Mutational analysis of an antibody Fv against a Triticinae PSMD12/CSN4-like protein

The starting design was an antibody Fv placed against the helices of a PSMD12/CSN4-like N-terminal domain-containing protein from Triticinae. All structures and binding effects described here were computed with a model, and none was measured.

Target sequence: MLSGIGLDSEIKMLDDTNKLSKCVQIARLYLEDDDAVNAEAFINKASFLVTNSNQEVLNLQYKVCYGRILDLKSCTSILCYLSN

Starting design: VH: QVQLLESGGKLVKPGGSLRLSCAASGFTFSNNSMIWIRQAPGKGLEWISYIYAITGRPIYADSLMGRFTISRDNAKNSLYLQMNSLRTEDTAVYYCARDPLTPKLDDDDDDKYAHWGQGTLVTVSS VL: DIVMTQSPLSLPVTPGEPASISCRSSQSLLDSDGFSLIEWYLQKPGQSPQLLIYLDDERASGVPDRFSGSGSGTDFTLKISRVEAEDAGVYYCMQHSSTPFTFGGGTKVEIK

Here is the predicted structure of the unmutated complex.
């Protein structure tokens, strides 16, 4: 556990990765309840973080969340994004 | 070049209605959540409405009291604000903007920065 | 609604000197969504607002390194390390963490 402040660059890098992971996890929980609106809010927050991320697994999880939001929207009856 | 071009602002009487438009170009409109903001003369910025890119769900500032409706037409690359029951305190320059925090499936990314139109003036006066 | 309070209201600055603008939220932004999302905007005279900082501390494209954002919870700061003449205008913070999204009242930076 970090107990102090003074590691500016390392704290920022860990903080950005933690923010991305938390946004994706929260979006997944909302999607378990079919709540696309709240899931989209967290995927929006993650959008810049994923662009700058080297975390390939998190980046794929983000894309899966995005695809599930598309599937749940009332105007879309086709699951074309997941068929790839 | 990202461009957002508001139109429809004019003088209307209290109680009237008005529809504002925002024409978008230079980016993939359907991937971007969009925002309306207003600025009364000599005053600061006030967020008034937001529409999500994917779900299309609108969100409104509480102060609007249900009088305004945001909508989008992705086929026309256009954002709209329908304003009803207008009051003198609705007098402002109305800006449309895109949200830099917008979900996307990658590919040819547009730039990721908020971009605001030039604004359109709505004057509500007897 | 979360109220964003900016200080100072007006900030005269000599070119080349640092400037600091404060923004405080009426409740912790971490408590509303679990994350704080502060954006900073500059409205130059006669122009539309432009984004300077988003995600608390990320500079928008084309924004010089002299601009930096910091803060957490309820207290947020925009710093300009060396103010230039083109930095004049009204600066706004906005919380993008919890709906409805709300702006601060603005800080007018004047070059003296």
């Amino acid at each position: 556990m970090l107990s102090g402040i003074g590691l500016d660059s390392e704290i920022k890098m860990l903080d950005d990765t933690n923010k991305l992971s938390k946004c994706v996890q929260i979006a997944r929980l909302y999607l378990e309840d079919d709540d696309a609106v709240n899931a989209e809010a967290f995927i929006n927050k993650a959008s810049f973080l994923v662009t700058n991320s080297n975390q390939e697994v998190l980046n794929l999880q983000y894309k899966v969340c995005y695809g599930r939001i598309l599937d749940l929207k009332s105007c879309t009856s086709i699951l074309c994004y997941l068929s790839n | 070049q990202v461009q957002l071009l508001e139109s429809g602002g004019k003088l209307v009487k209290p109680g009237g209605s008005l529809r504002l438009s925002c024409a978008a170009s230079g980016f993939t409109f359907s991937n971007n959540s969009m925002i309306w903001i207003r600025q009364a003369p000599g005053k600061g910025l006030e967020w008034i409405s937001y529409i999500y890119a994917i779900t299309g769900r609108p969100i409104y500032a509480d102060s609007l009291m249900g009088r305004f409706t945001i909508s989008r037409d992705n086929a026309k690359n256009s954002l709209y604000l329908q304003m009803n029951s207008l009051r003198t305190e609705d007098t402002a320059v109305y800006y449309c903007a895109r949200d830099p925090l917008t979900p996307k499936l990658d590919d040819d990314d547009d730039d990721k920065y908020a971009h605001w139109g030039q604004g359109t003036l709505v004057t509500v006066s007897s | 609604d979360i109220v964003m309070t900016q200080s100072p209201l007006s900030l005269p600055v000599t070119p080349g000197e640092p400037a600091s603008i404060s923004c405080r939220s009426s409740q912790s932004l971490l408590d509303s969504d679990g994350f704080s999302l502060i954006e900073w905007y500059l409205q130059k005279p006669g122009q539309s607002p432009q984004l300077l900082i988003y995600l608390d501390d990320e500079r928008a494209s084309g924004v010089p390194d002299r601009f930096s954002g910091s803060g957490s919870g309820t207290d947020f700061t925009l710093k300009i390390s060396r103010v230039e003449a083109e930095d004049a205008g009204v600066y706004y913070c906005m919380q993008h963490s919890s709906t409805p999204f709300t702006f601060g009242g603005g800080t007018k930076v004047e070059i003296k």

Numbering runs sequentially along each chain. Binder residues are marked HC (heavy chain) or LC (light chain), and unmarked residues belong to the target.

CDR-H2 lay across V37, E40 and N44, forming hydrogen bonds to the latter two, and inserted HC I54 among Y66, I69 and L70. CDR-H3 rested against I43 and Y66. The light chain covered F42 and F48 and formed salt bridges with K12 and K45. Each variant was compared with the parent sequence, meaning the best design up to that point.

The first variant was HC T102->N + HC D106->P + LC Y54->I. HC T102 had grazed N44 and S47, HC D106 had no stable contact, and the framework residue LC Y54 lay against F48. The predicted effect was negative, and the variant was discarded. It could not be placed on the target with confidence. Removing an aromatic partner of F48 or constraining CDR-H3 with proline could each have been responsible.

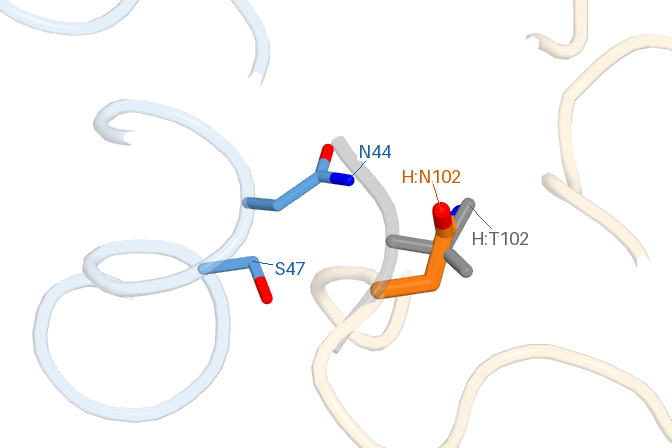
HC T102->N near target N44 and S47, overlaid on the parent's pose, with the old side chain in gray, the new one in orange and target residues in blue. The close-ups each come from a single predicted structure, whose polar contacts are dashed; the description keeps to bonds found in a majority of the models.

In HC I54->L + LC D33->Y, the isoleucine had contacted E40, Y66, I69, L70 and K73, while the aspartate touched F42 and paired with K45. Predicted affinity was higher, and this became the parent sequence. HC L54 kept its backbone hydrogen bonds and all its packing except against K73. LC Y33 lay against I26 and F42, and LC D31 took over the K45 salt bridge, although HC P103 and LC L37 lost some contact. The tyrosine may have covered a nonpolar patch without leaving the lysine unpaired, but the two mutations were not tested separately.

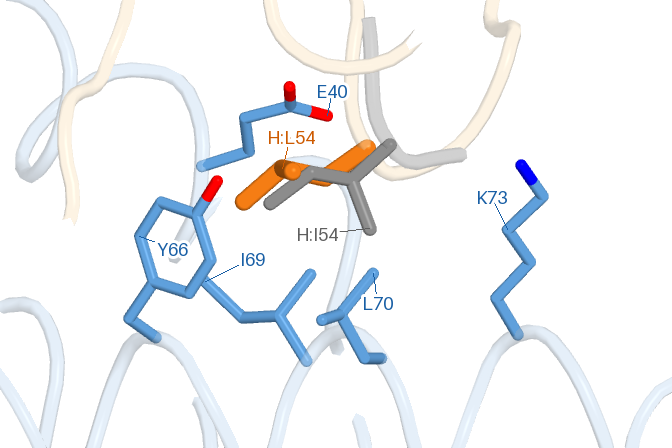
HC I54->L among target E40, Y66, I69, L70 and K73.

HC G56->E added a side chain at a CDR-H2 position with no lasting target contact. The predicted effect was positive, and the mutation was carried forward. The glutamate lay along K73 and formed a salt bridge with it. As this was the only change, the gain probably came from supplying an opposite charge to that lysine.

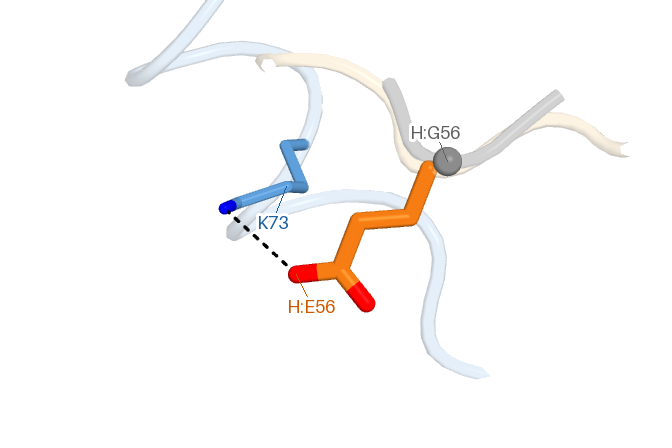
HC G56->E beside target K73.

HC L105->V shortened a CDR-H3 side chain that rested on K63 and Y66. Predicted affinity was essentially unchanged, so the parent sequence was retained. Valine reached both residues, suggesting that the extra length of leucine contributed little.

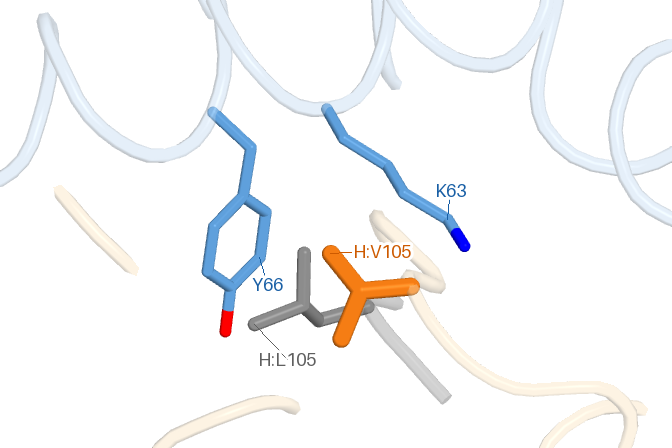
HC L105->V with target K63 and Y66.

HC Y52->N replaced the CDR-H2 ring that covered E40 and A41. The predicted effect was strongly negative, and the tyrosine was kept. No reliable binding position emerged. Alanine leaves a shallow spot on a helix that a flat ring can cover, and the small, polar asparagine probably could not provide that packing.

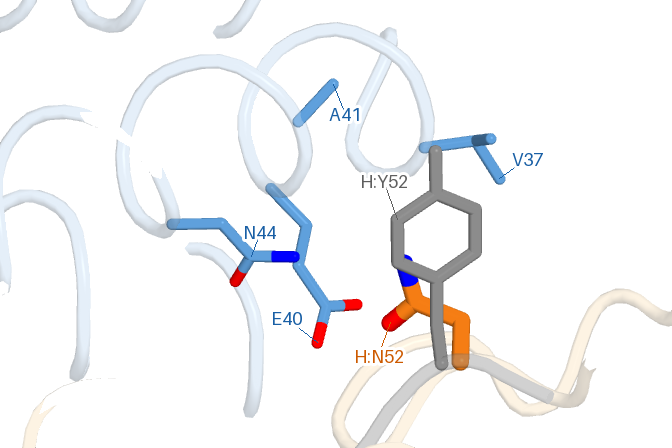
HC Y52->N overlaid on the parent's pose, near target V37, E40, A41 and N44.

HC N32->H altered a CDR-H1 residue that made no consistent contact with the target. The predicted effect was neutral, and the mutation was not adopted. Histidine did not engage the target either, which likely explains the indifference.

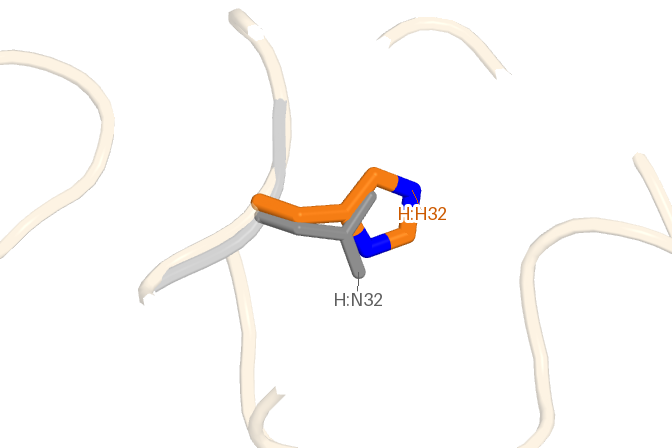
HC N32->H, with no target residue close enough to be drawn.

The next variant, HC R57->S + LC Y54->W, changed residues lying against V37 and F48, respectively. It gave a higher predicted affinity and replaced the parent sequence. Both new residues kept those partners, and HC Y52 now also reached V37. Tryptophan offers a broader face to F48, while serine removes a long, charged side chain from beside a valine. Either or both could have helped.

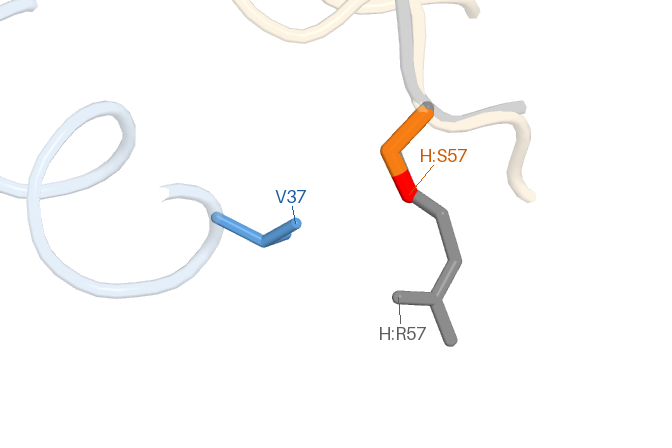
HC R57->S next to target V37.

HC L101->I + HC L105->V + LC S36->T followed. HC L101 had only brushed N44, HC L105 contacted K63 and Y66, and LC S36 had no regular partner. The predicted effect was positive, and all three mutations were carried forward. HC I101 now packed against N44, HC V105 retained only Y66, and LC T36 remained off the target. Because the valine had been neutral alone in an earlier parent, closer packing at N44 is a plausible explanation, though an indirect effect of the threonine cannot be excluded.

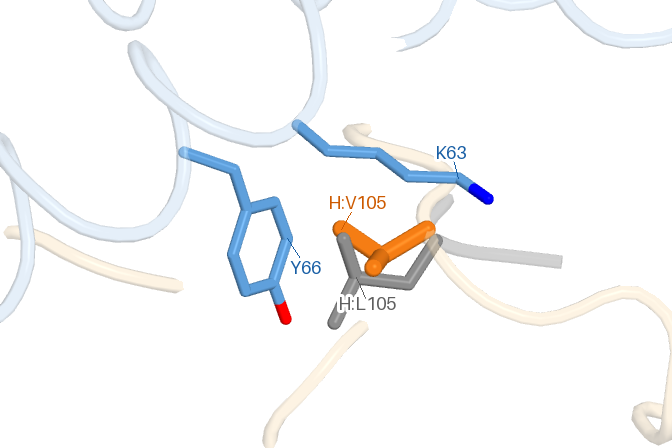
HC L105->V in the triple variant, with target K63 and Y66.

In HC S33->V + LC L37->Y, the serine had hydrogen bonded to N44 and the leucine was in marginal contact with K45. Predicted affinity fell sharply, and neither mutation was kept. HC V33 hardly reached N44, HC Y50 also lost its hydrogen bond to that residue, and LC Y37 came no closer to engaging K45. A valine side chain cannot hydrogen bond, so the loss of two polar partners for N44 was the likelier cause.

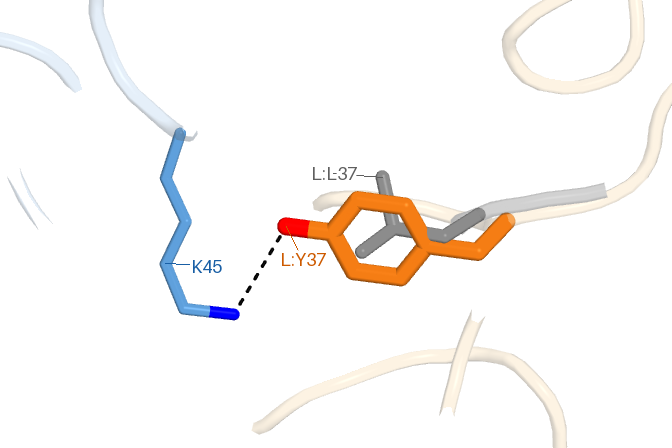
LC L37->Y near target K45.

HC S33->N + LC I38->V exchanged the same N44-bonded serine for a larger polar residue and trimmed an isoleucine with no steady contact. Here too the predicted effect was strongly negative, leaving the parent sequence in place. The binder shifted, and neither new residue held a target contact. HC Y50 lost its bond to N44, HC Y52 left A41, and HC V105 left Y66. Although both variants at HC 33 included a second mutation, together they suggest that this position needs the small size of serine as well as its polarity.

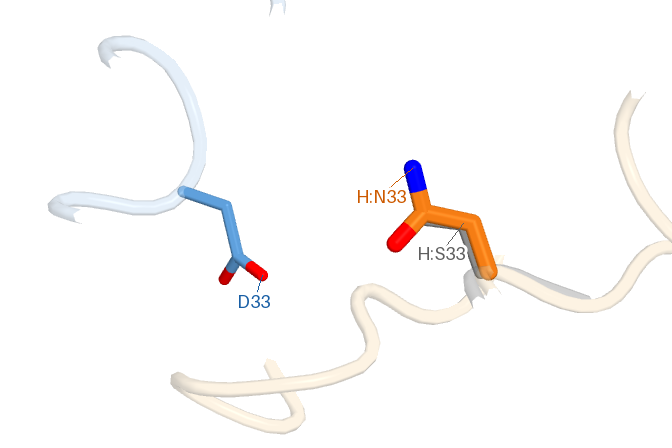
HC S33->N with target D33, the parent binder being overlaid on the variant's pose.

HC A53->V + LC L37->P involved an alanine whose backbone bonded to E40 and the leucine at the edge of K45. Predicted affinity was much lower, and the pair was rejected. The model found no convincing arrangement of the complex. A branched side chain might crowd CDR-H2 at E40, and proline might distort CDR-L1, but these possibilities could not be distinguished.

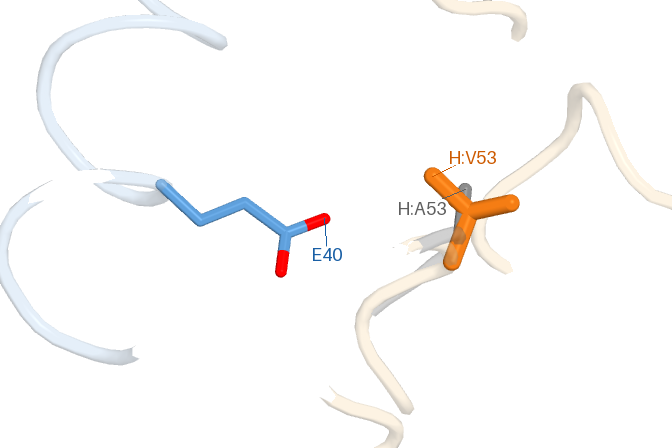
HC A53->V beside target E40.

HC S57->N + LC F35->I changed the serine on V37 and a phenylalanine that spanned K19, C23, K45 and L49. The outcome was a lower predicted affinity, so the parent sequence stood. HC N57 still touched V37, whereas LC I35 kept only K45. The shorter side chain apparently could not bridge the two helices as the ring had, which probably accounts for the decline.

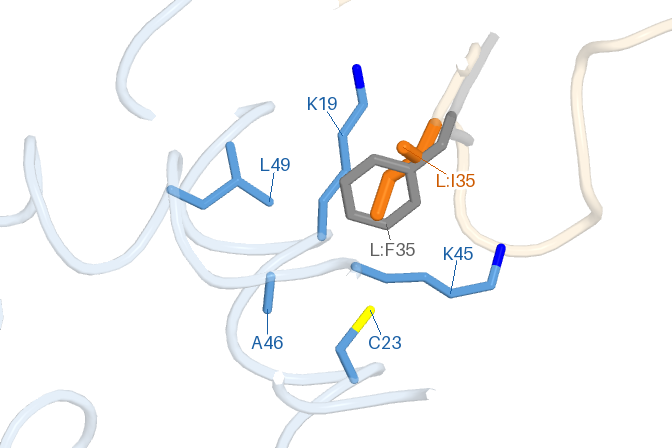
LC F35->I among target K19, C23, K45, A46 and L49.

HC Y113->D + LC F35->Y combined the replacement of a tyrosine lightly touching F48 with the addition of a hydroxyl to the ring between K19, C23, K45 and L49. The predicted effect was markedly negative, and both were dropped. The position of the binder became uncertain. Burying a hydroxyl in a largely nonpolar site could be costly, as could placing a charge near F48, so neither mutation can be blamed alone.

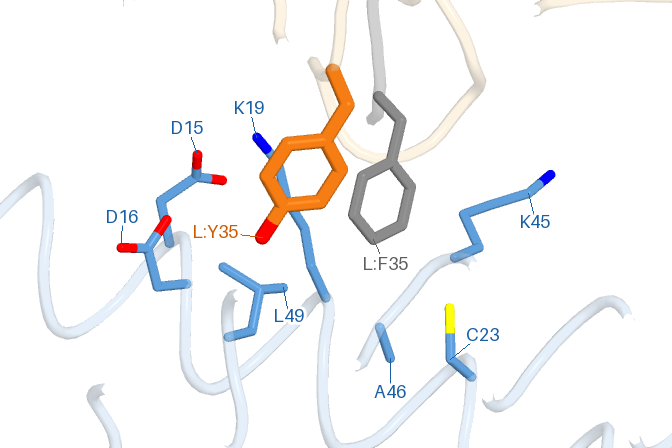
LC F35->Y overlaid on the parent's pose, with target D15, D16, K19, C23, K45, A46 and L49.

HC K104->I + LC G34->Y altered two residues that bound through their backbones, to Y62 and K19, respectively. Predicted affinity decreased, and the variant was set aside. HC I104 kept its bond and added packing against S47 and V50, and the HC L54 backbone regained a bond to K73. LC Y34 touched K22 but lost the K19 bond, and the salt bridges from LC D31 to K45 and LC E58 to K12 disappeared. Replacing the flexible glycine may have displaced the light chain, at a cost that the new packing did not repay.

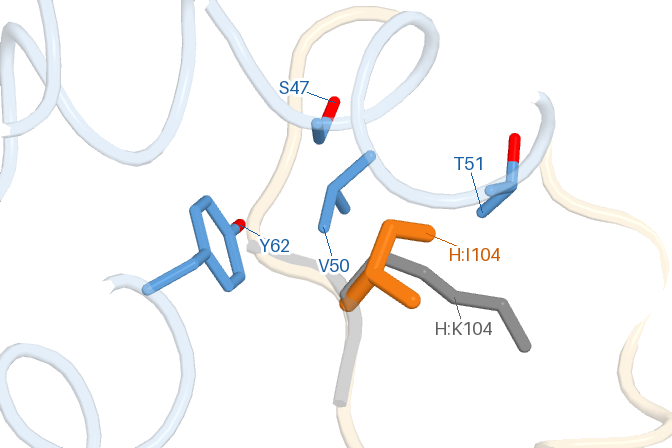
HC K104->I with target S47, V50, T51 and Y62.

HC Y52->W + HC L54->I enlarged the ring over V37, E40 and A41 and restored the original residue at the position contacting E40, Y66, I69 and L70. The predicted effect was strongly negative, and the parent sequence was kept. No dependable model of the complex was obtained. Since isoleucine had been accommodated in the starting design, the tryptophan is the more likely cause. Alongside the asparagine result, this suggests a site closely matched to the size of tyrosine.

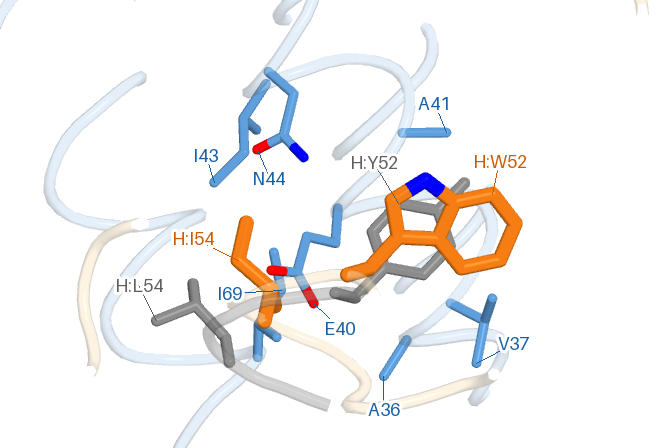
HC Y52->W + HC L54->I overlaid on the parent's pose, near target A36, V37, E40, A41, I43, N44 and I69.

The best design overall therefore carried HC I54->L + HC G56->E + HC R57->S + HC L101->I + HC L105->V + LC D33->Y + LC S36->T + LC Y54->W. Its predicted affinity was much higher than that of the starting design, and its interface was modelled with confidence.

Final design: VH: QVQLLESGGKLVKPGGSLRLSCAASGFTFSNNSMIWIRQAPGKGLEWISYIYALTESPIYADSLMGRFTISRDNAKNSLYLQMNSLRTEDTAVYYCARDPITPKVDDDDDDKYAHWGQGTLVTVSS VL: DIVMTQSPLSLPVTPGEPASISCRSSQSLLDSYGFTLIEWYLQKPGQSPQLLIWLDDERASGVPDRFSGSGSGTDFTLKISRVEAEDAGVYYCMQHSSTPFTFGGGTKVEIK

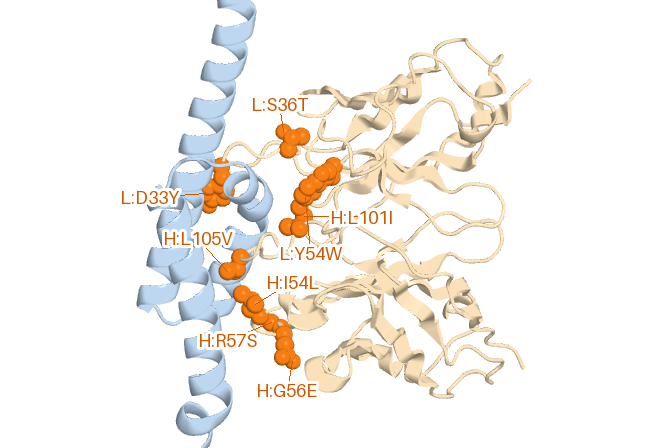
The final complex, with the target in pale blue, the binder in pale orange and side chains that differ from the start as orange spheres.

Taken together, the predictions favored an interface centered on E40 and N44. E40 was held by hydrogen bonds from HC A53, HC L54 and HC T55, with the ring of HC Y52 alongside, while N44 was served by the hydroxyls of HC S33 and HC Y50 and the packing of HC I101. Aliphatic residues at HC 54 and HC 105 suited the surface around Y66. The light chain's nonpolar contacts were best met by aromatics, with LC Y33 on I26 and F42, LC F35 between C23 and L49, and LC W54 on F48, although none of these was varied alone. Acidic residues at HC 56, LC 31 and LC 58 complemented K73, K45 and K12, the first being the only gain traced to a single mutation. The predictions argued against resizing HC Y52 and, less directly, against replacing HC S33 or LC F35, adding bulk at HC A53 or LC G34, introducing loop prolines, or gaining packing at the expense of the salt bridges.